Researcher: The target is the addiction module toxin RelE from Cyanophyceae, possibly one domain of it: MVIKSKYLIQLHKLINIEDLPLLPSEVRTDFQKYQQILSLNPYQTYEIPSHNLSGKLVNCRALEIDQNQVVYRLVYRVYEVPAPKRILILSFAEHDLAYAKAKERK

The starting minibinder is: DEELVLAFLKNDRFFEAQQLLSRYLEKHGEAAEEAVSEAMDKMYDLMENGGSEEAFRFVERFASQ

Predicted complex (target, then binder):
Amino acid sequence: MVIKSKYLIQLHKLINIEDLPLLPSEVRTDFQKYQQILSLNPYQTYEIPSHNLSGKLVNCRALEIDQNQVVYRLVYRVYEVPAPKRILILSFAEHDLAYAKAKERK
Amino acid sequence: DEELVLAFLKNDRFFEAQQLLSRYLEKHGEAAEEAVSEAMDKMYDLMENGGSEEAFRFVERFASQ
């Protein structure tokens, strides 16, 4: 089967310096996998639940990542145009912090 | 179809190639959008038909220009 959706992943400039260092290594190690899942299909995120956001985060989506009894969110925005299609990852953090950071960075 | 998706998810060369394209687009901006889009199409084609090393080498050469 030909992969139908092709998205380039871009990271907000603060992901590597603020978000990732605060994550436990177990959660941080999976970040590559989440990027690859998003690049193939940001709407049907292979085996990871995800949903549309609203309000100030309209046009954004979040991956639902629960690990070690902590609720994390990876918040991203999808750009369908212009080509190449791309995804901007806005935040990756514990639930409340992820949304707060995404609102500031949007 | 699921087997193809899983192969891509496990493929470090695929991830590395995508990172090179992303950095190239960030560096060159709007002027590079069409070229990067074409390179992405070819990268995926090579991954599906030729293999991950060939696809990575193509992207590596593209990004070094």
């Amino acid at each position: 089967m030909v992969i139908k959706s092709k998205y380039l992943i871009q990271l907000h400039k603060l992901i590597n310096i603020e978000d990732l260092p605060l994550l436990p290594s177990e959660v941080r190690t999976d970040f590559q996998k989440y990027q690859q899942i998003l690049s193939l299909n940001p709407y049907q995120t292979y085996e990871i639940p995800s949903h549309n956001l609203s309000g100030k985060l309209v046009n954004c989506r979040a991956l639902e990542i629960d690990q070690n009894q902590v609720v994390y969110r990876l918040v991203y925005r999808v750009y369908e145009v212009p080509a190449p299609k791309r995804i901007l990852i806005l935040s990756f953090a514990e639930h409340d912090l992820a949304y707060a950071k995404a609102k500031e960075r949007k | 179809d699921e087997e193809l998706v899983l192969a891509f998810l496990k493929n470090d060369r695929f991830f590395e190639a995508q990172q090179l394209l992303s950095r190239y687009l960030e560096k060159h901006g709007e002027a590079a959008e069409e070229a990067v889009s074409e390179a992405m199409d070819k990268m995926y084609d090579l991954m599906e038909n030729g293999g991950s090393e060939e696809a990575f080498r193509f992207v590596e050469r593209f990004a070094s220009q």

Where do they meet?

Modeller: Binder helix 1 lies against target I3, Y46 and the helix carrying Q36 and L40. Helix 2 runs from that target helix to the strand bearing L8 and I9. Helix 3 covers the target's N-terminal loop, including K6, and its loop around P84. All structures and outcomes here are computed from predictions of the interface, not measured.

Researcher: What does D41E do in binder helix 3?

Modeller: It ranks worse than the start. Aspartate forms a salt bridge with target K6, while glutamate finds no lasting partner. The charge is unchanged, so the extra length probably misplaces it.

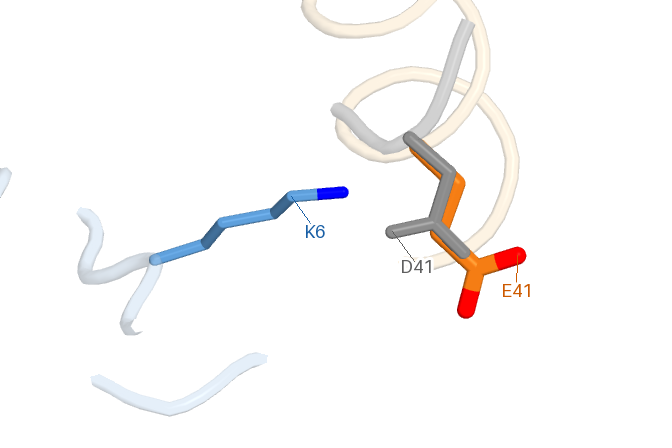
D41E beside target K6, with the old side chain gray, the new one orange and target residues blue. These views use one predicted model apiece and draw its polar contacts as dashes; some don't hold up in repeat predictions, and the text doesn't count them.

Researcher: And S22L, in helix 2?

Modeller: Computed binding drops sharply. Serine sits against target L8 and hydrogen-bonds to the backbone of target I9. Leucine cannot make that bond and may crowd the strand, but the binder's placement is too uncertain to read new contacts.

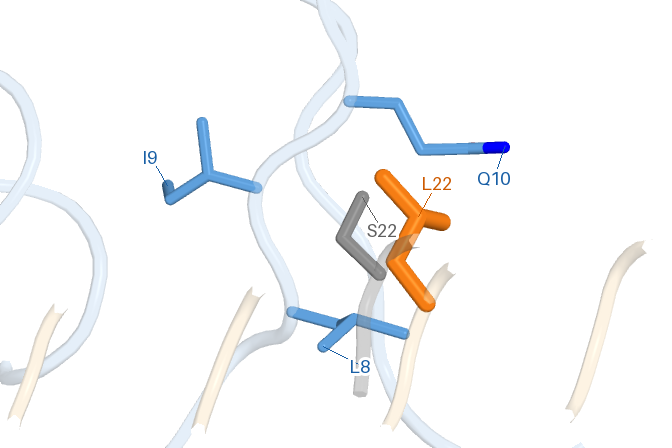
S22L with target L8, I9 and Q10.

Researcher: What about S22P?

Modeller: The modelled interface deteriorates. Proline still touches target L8, but the hydrogen bond disappears and binder L25 loses target P84. Both swaps remove the hydroxyl, suggesting it matters; proline may also strain the helix.

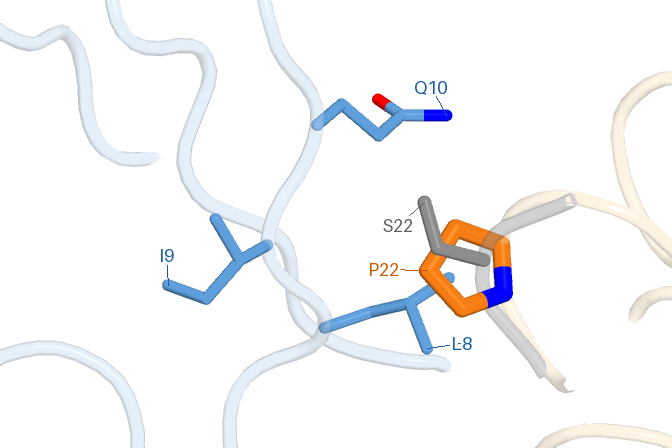
S22P with target L8, I9 and Q10.

Researcher: How does F15L fare, earlier in that helix?

Modeller: It ranks far worse. Phenylalanine spans target Q32, Q35 and Q36, whereas leucine misses Q35. Binder F8 and D12 also lose hydrogen bonds, and binder L9 loses target L40. The broad ring seems to help seat this whole region.

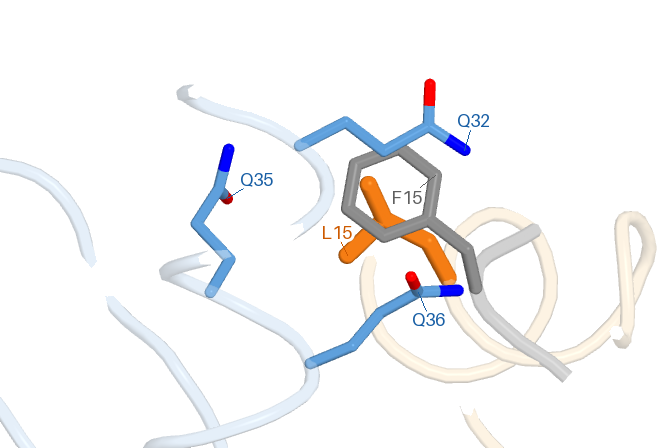
F15L against target Q32, Q35 and Q36.

Researcher: What happens with D1V, at the binder's N-terminus?

Modeller: The modelled interaction gets weaker. Neither residue contacts the target consistently, so the effect may be indirect. Binder V5 gains target L40, but binder L9 loses target L40 and Y46, and binder E48 loses target V2.

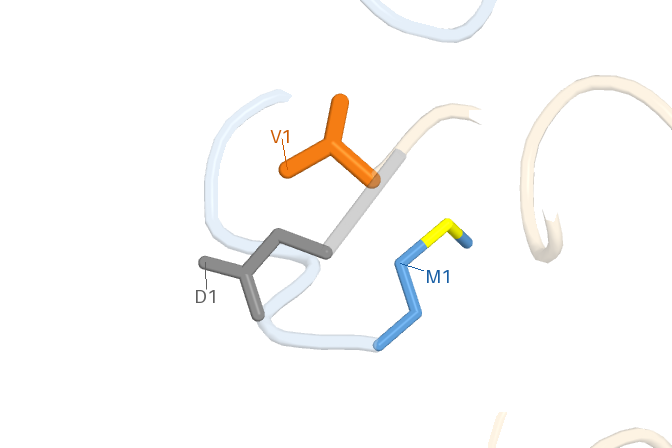
D1V near target M1.

Researcher: And F15Y?

Modeller: Computed binding is essentially unchanged, so the start remains the running best. Tyrosine covers the same target glutamines and adds a hydrogen bond to Q35. Taken with leucine, this suggests the ring matters more than the added bond.

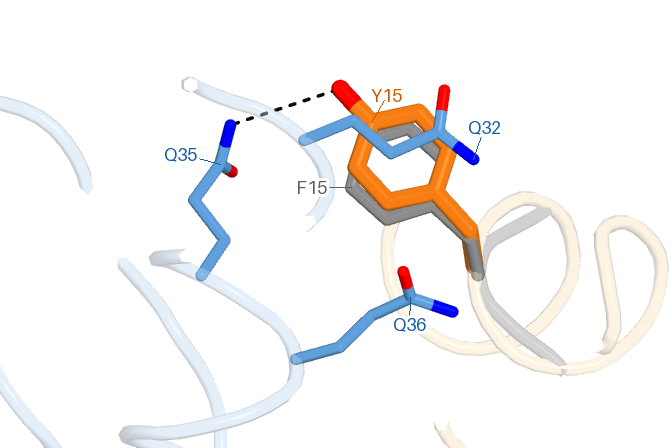
F15Y against target Q32, Q35 and Q36.

Researcher: What comes of L9I, in binder helix 1?

Modeller: The modelled interface improves, and this becomes the running best. Both isomers nestle against target Q36, I37, L40 and Y46, while binder Q18 gains a hydrogen bond to target Q36. Branching nearer the backbone may suit this largely hydrophobic patch.

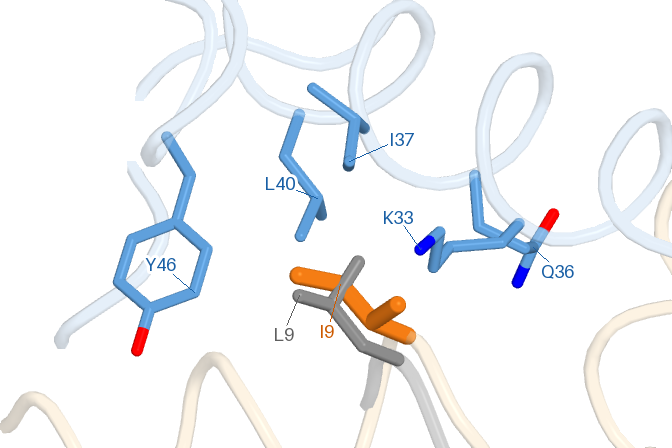
L9I among target K33, Q36, I37, L40 and Y46.

Researcher: With that kept, what does E33Y do in helix 3?

Modeller: Computed binding goes up, making L9I+E33Y the running best. Glutamate touches target P84 and forms a salt bridge with R86. Tyrosine gives up the bridge but rests against target P82, P84 and R86. Wider contact with the proline rings plausibly outweighs the lost charge pair.

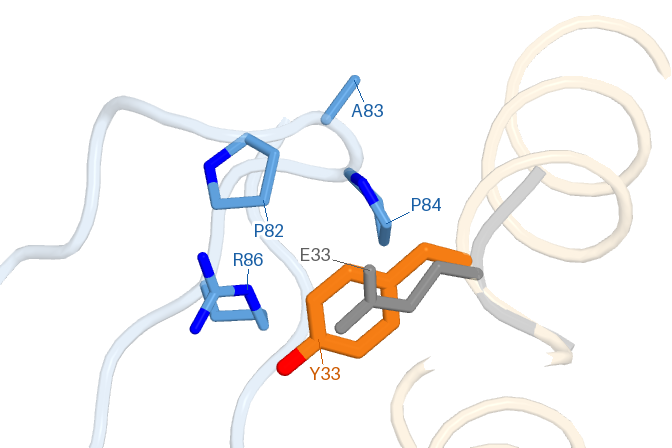
E33Y beside target P82, A83, P84 and R86.

Researcher: And S37D, one turn along?

Modeller: It ranks about level with the running best and is not kept. Either side chain touches target A83 and P84. Binder Y33 also reaches target A83, without evident benefit.

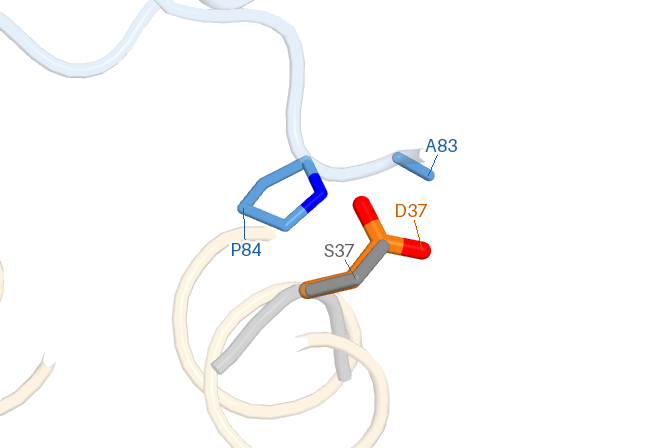
S37D beside target A83 and P84.

Researcher: How does the trial of M40K, also in helix 3, turn out?

Modeller: The modelled interaction gets much weaker. Methionine lies among target K6, Y7, L8 and P84. Lysine keeps most of those neighbours and hydrogen-bonds to the K6 backbone, but the binder shifts. Its F14 and Q18 gain contacts, while its E2 and L6 leave target Y46. A charge is probably costly in this enclosed spot.

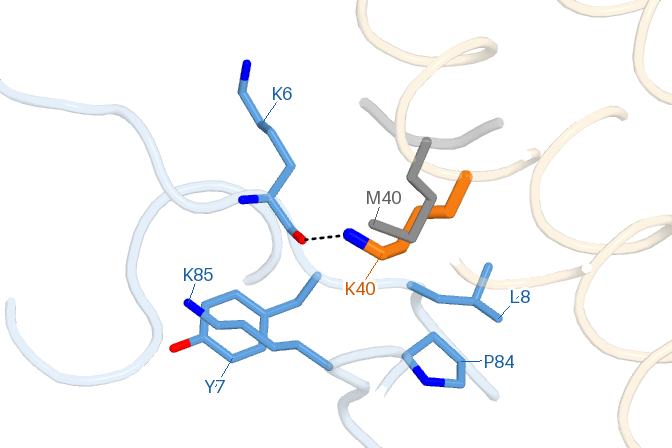
M40K among target K6, Y7, L8, P84 and K85.

Researcher: What about L21N, in helix 2?

Modeller: That ranks worse. Both residues only graze target L8, so direct contact explains little. Binder F14 gains target Q36, and binder E2 loses its hydrogen bond to target Y46. Asparagine may support the helical fold less well.

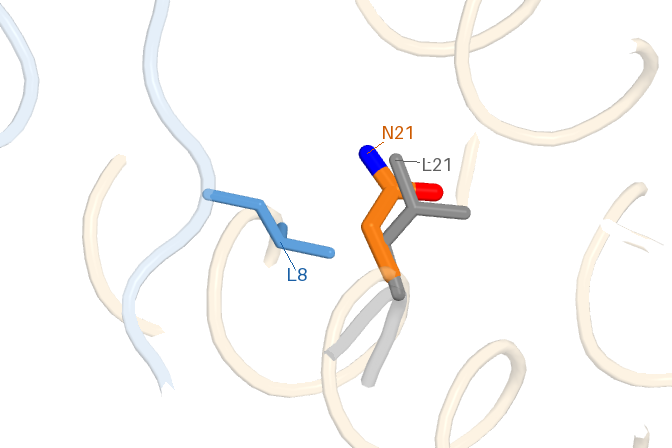
L21N near target L8.

Researcher: And D45E, in helix 3?

Modeller: Computed binding holds steady, and the swap is set aside. Neither acidic side chain engages the target in a sustained way.

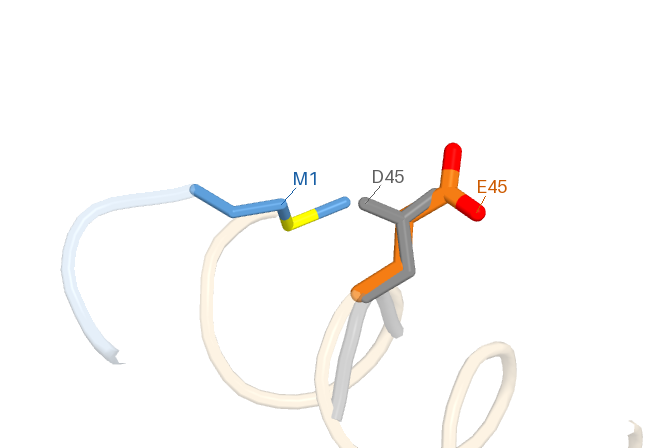
D45E with target M1.

Researcher: What does D12T do at the start of helix 2?

Modeller: The ranking hardly moves, so aspartate stays. Threonine preserves the hydrogen bond to target Q32, suggesting that it needs no charge. Binder Q18 loses its bond to target S39 at no apparent net cost.

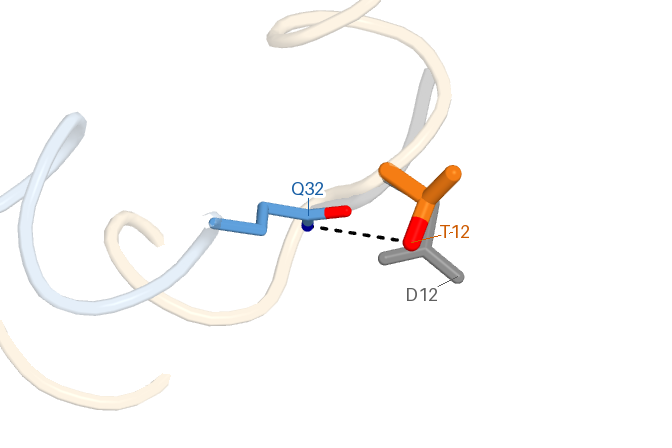
D12T beside target Q32.

Researcher: Back in binder helix 1, how about I9M?

Modeller: Computed binding goes down. Isoleucine in the running best touches target K33, Q36, I37 and Y46, and so does methionine, leaving the result unexplained by contacts. A flexible, unbranched chain may fit less snugly.

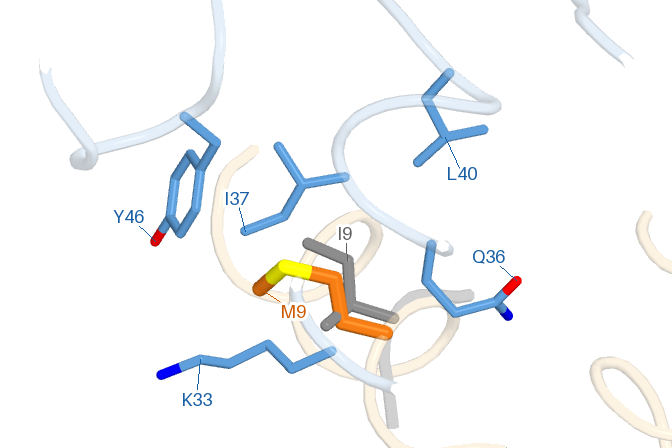
I9M among target K33, Q36, I37, L40 and Y46.

Researcher: And L6R, in the same helix?

Modeller: The modelled interaction is about as strong, and leucine is retained. Arginine replaces packing against target Y46 with a hydrogen bond to it, while binder M40 loses target P84. The changes seem to balance.

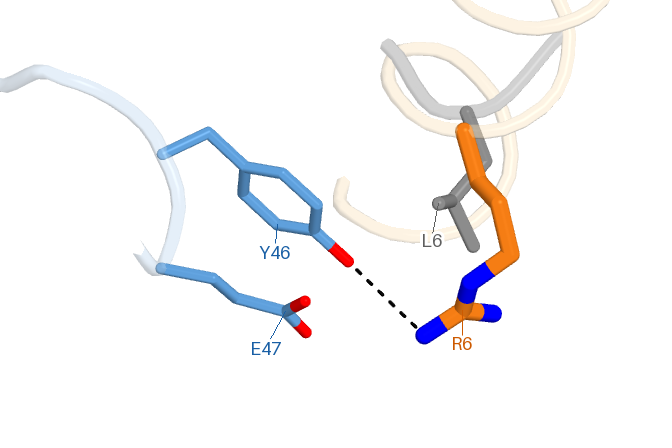
L6R beside target Y46 and E47.

Researcher: What happens with Q18Y, in helix 2?

Modeller: The modelled interface deteriorates greatly. Glutamine hydrogen-bonds to target Q36 and S39. Tyrosine instead bonds to target S5 and lies against S5 and L8. Binder Y44 also gains target S5, but binder I9 loses target Y46 and binder M40 loses target P84. The bulky ring apparently sacrifices a link to the target helix and disturbs packing elsewhere.

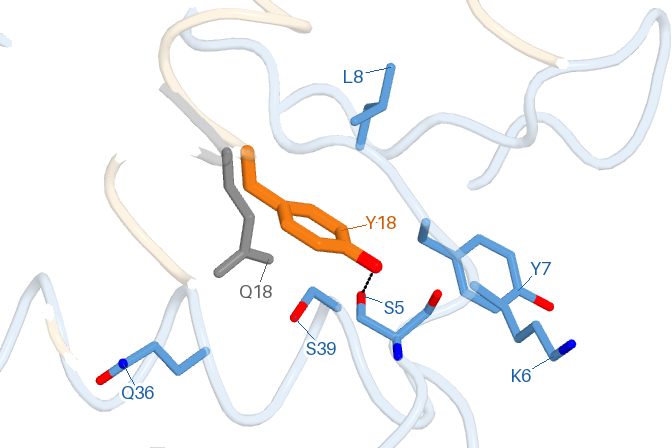
Q18Y with target S5, K6, Y7, L8, Q36 and S39.

Researcher: Which design is best overall?

Modeller: L9I+E33Y, which ranks far better than the start and has a confidently predicted interface. Its sequence is: DEELVLAFIKNDRFFEAQQLLSRYLEKHGEAAYEAVSEAMDKMYDLMENGGSEEAFRFVERFASQ

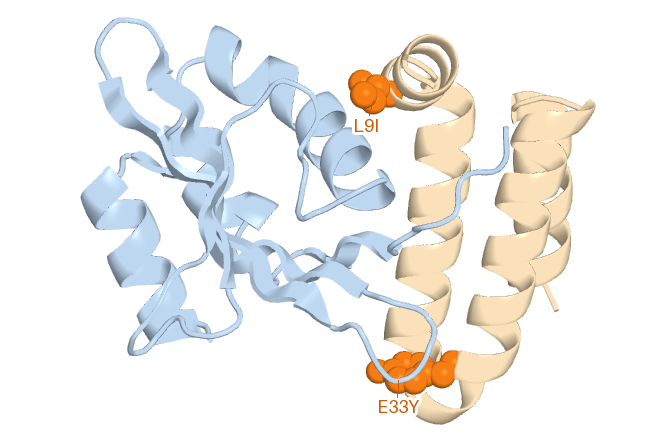
The whole final complex, with the target pale blue, the binder pale orange and the L9I+E33Y side chains as orange spheres.

Researcher: So what does this target want from a binder?

Modeller: The predictions favor close shape matching: isoleucine at binder position 9 against target I37 and Y46, an aromatic ring at 15 across the target's glutamines, tyrosine at 33 on its proline loop, and methionine over lysine at 40. They also favor well-placed polar groups: binder Q18 reaching the target helix, small S22 bonding to the strand backbone, and D41 pairing with target K6. Binder F8 and Y44 cover target I3, though no swap tests them.

Binder positions 6, 12, 37 and 45 tolerate the swaps tried, whereas valine at 1 and asparagine at 21 rank worse despite little direct contact. The predictions argue against methionine at 9, proline at 22 and a longer acid at 41, and most strongly against losing the ring at 15, adding bulk at 18 or 22, or placing a positive charge at 40.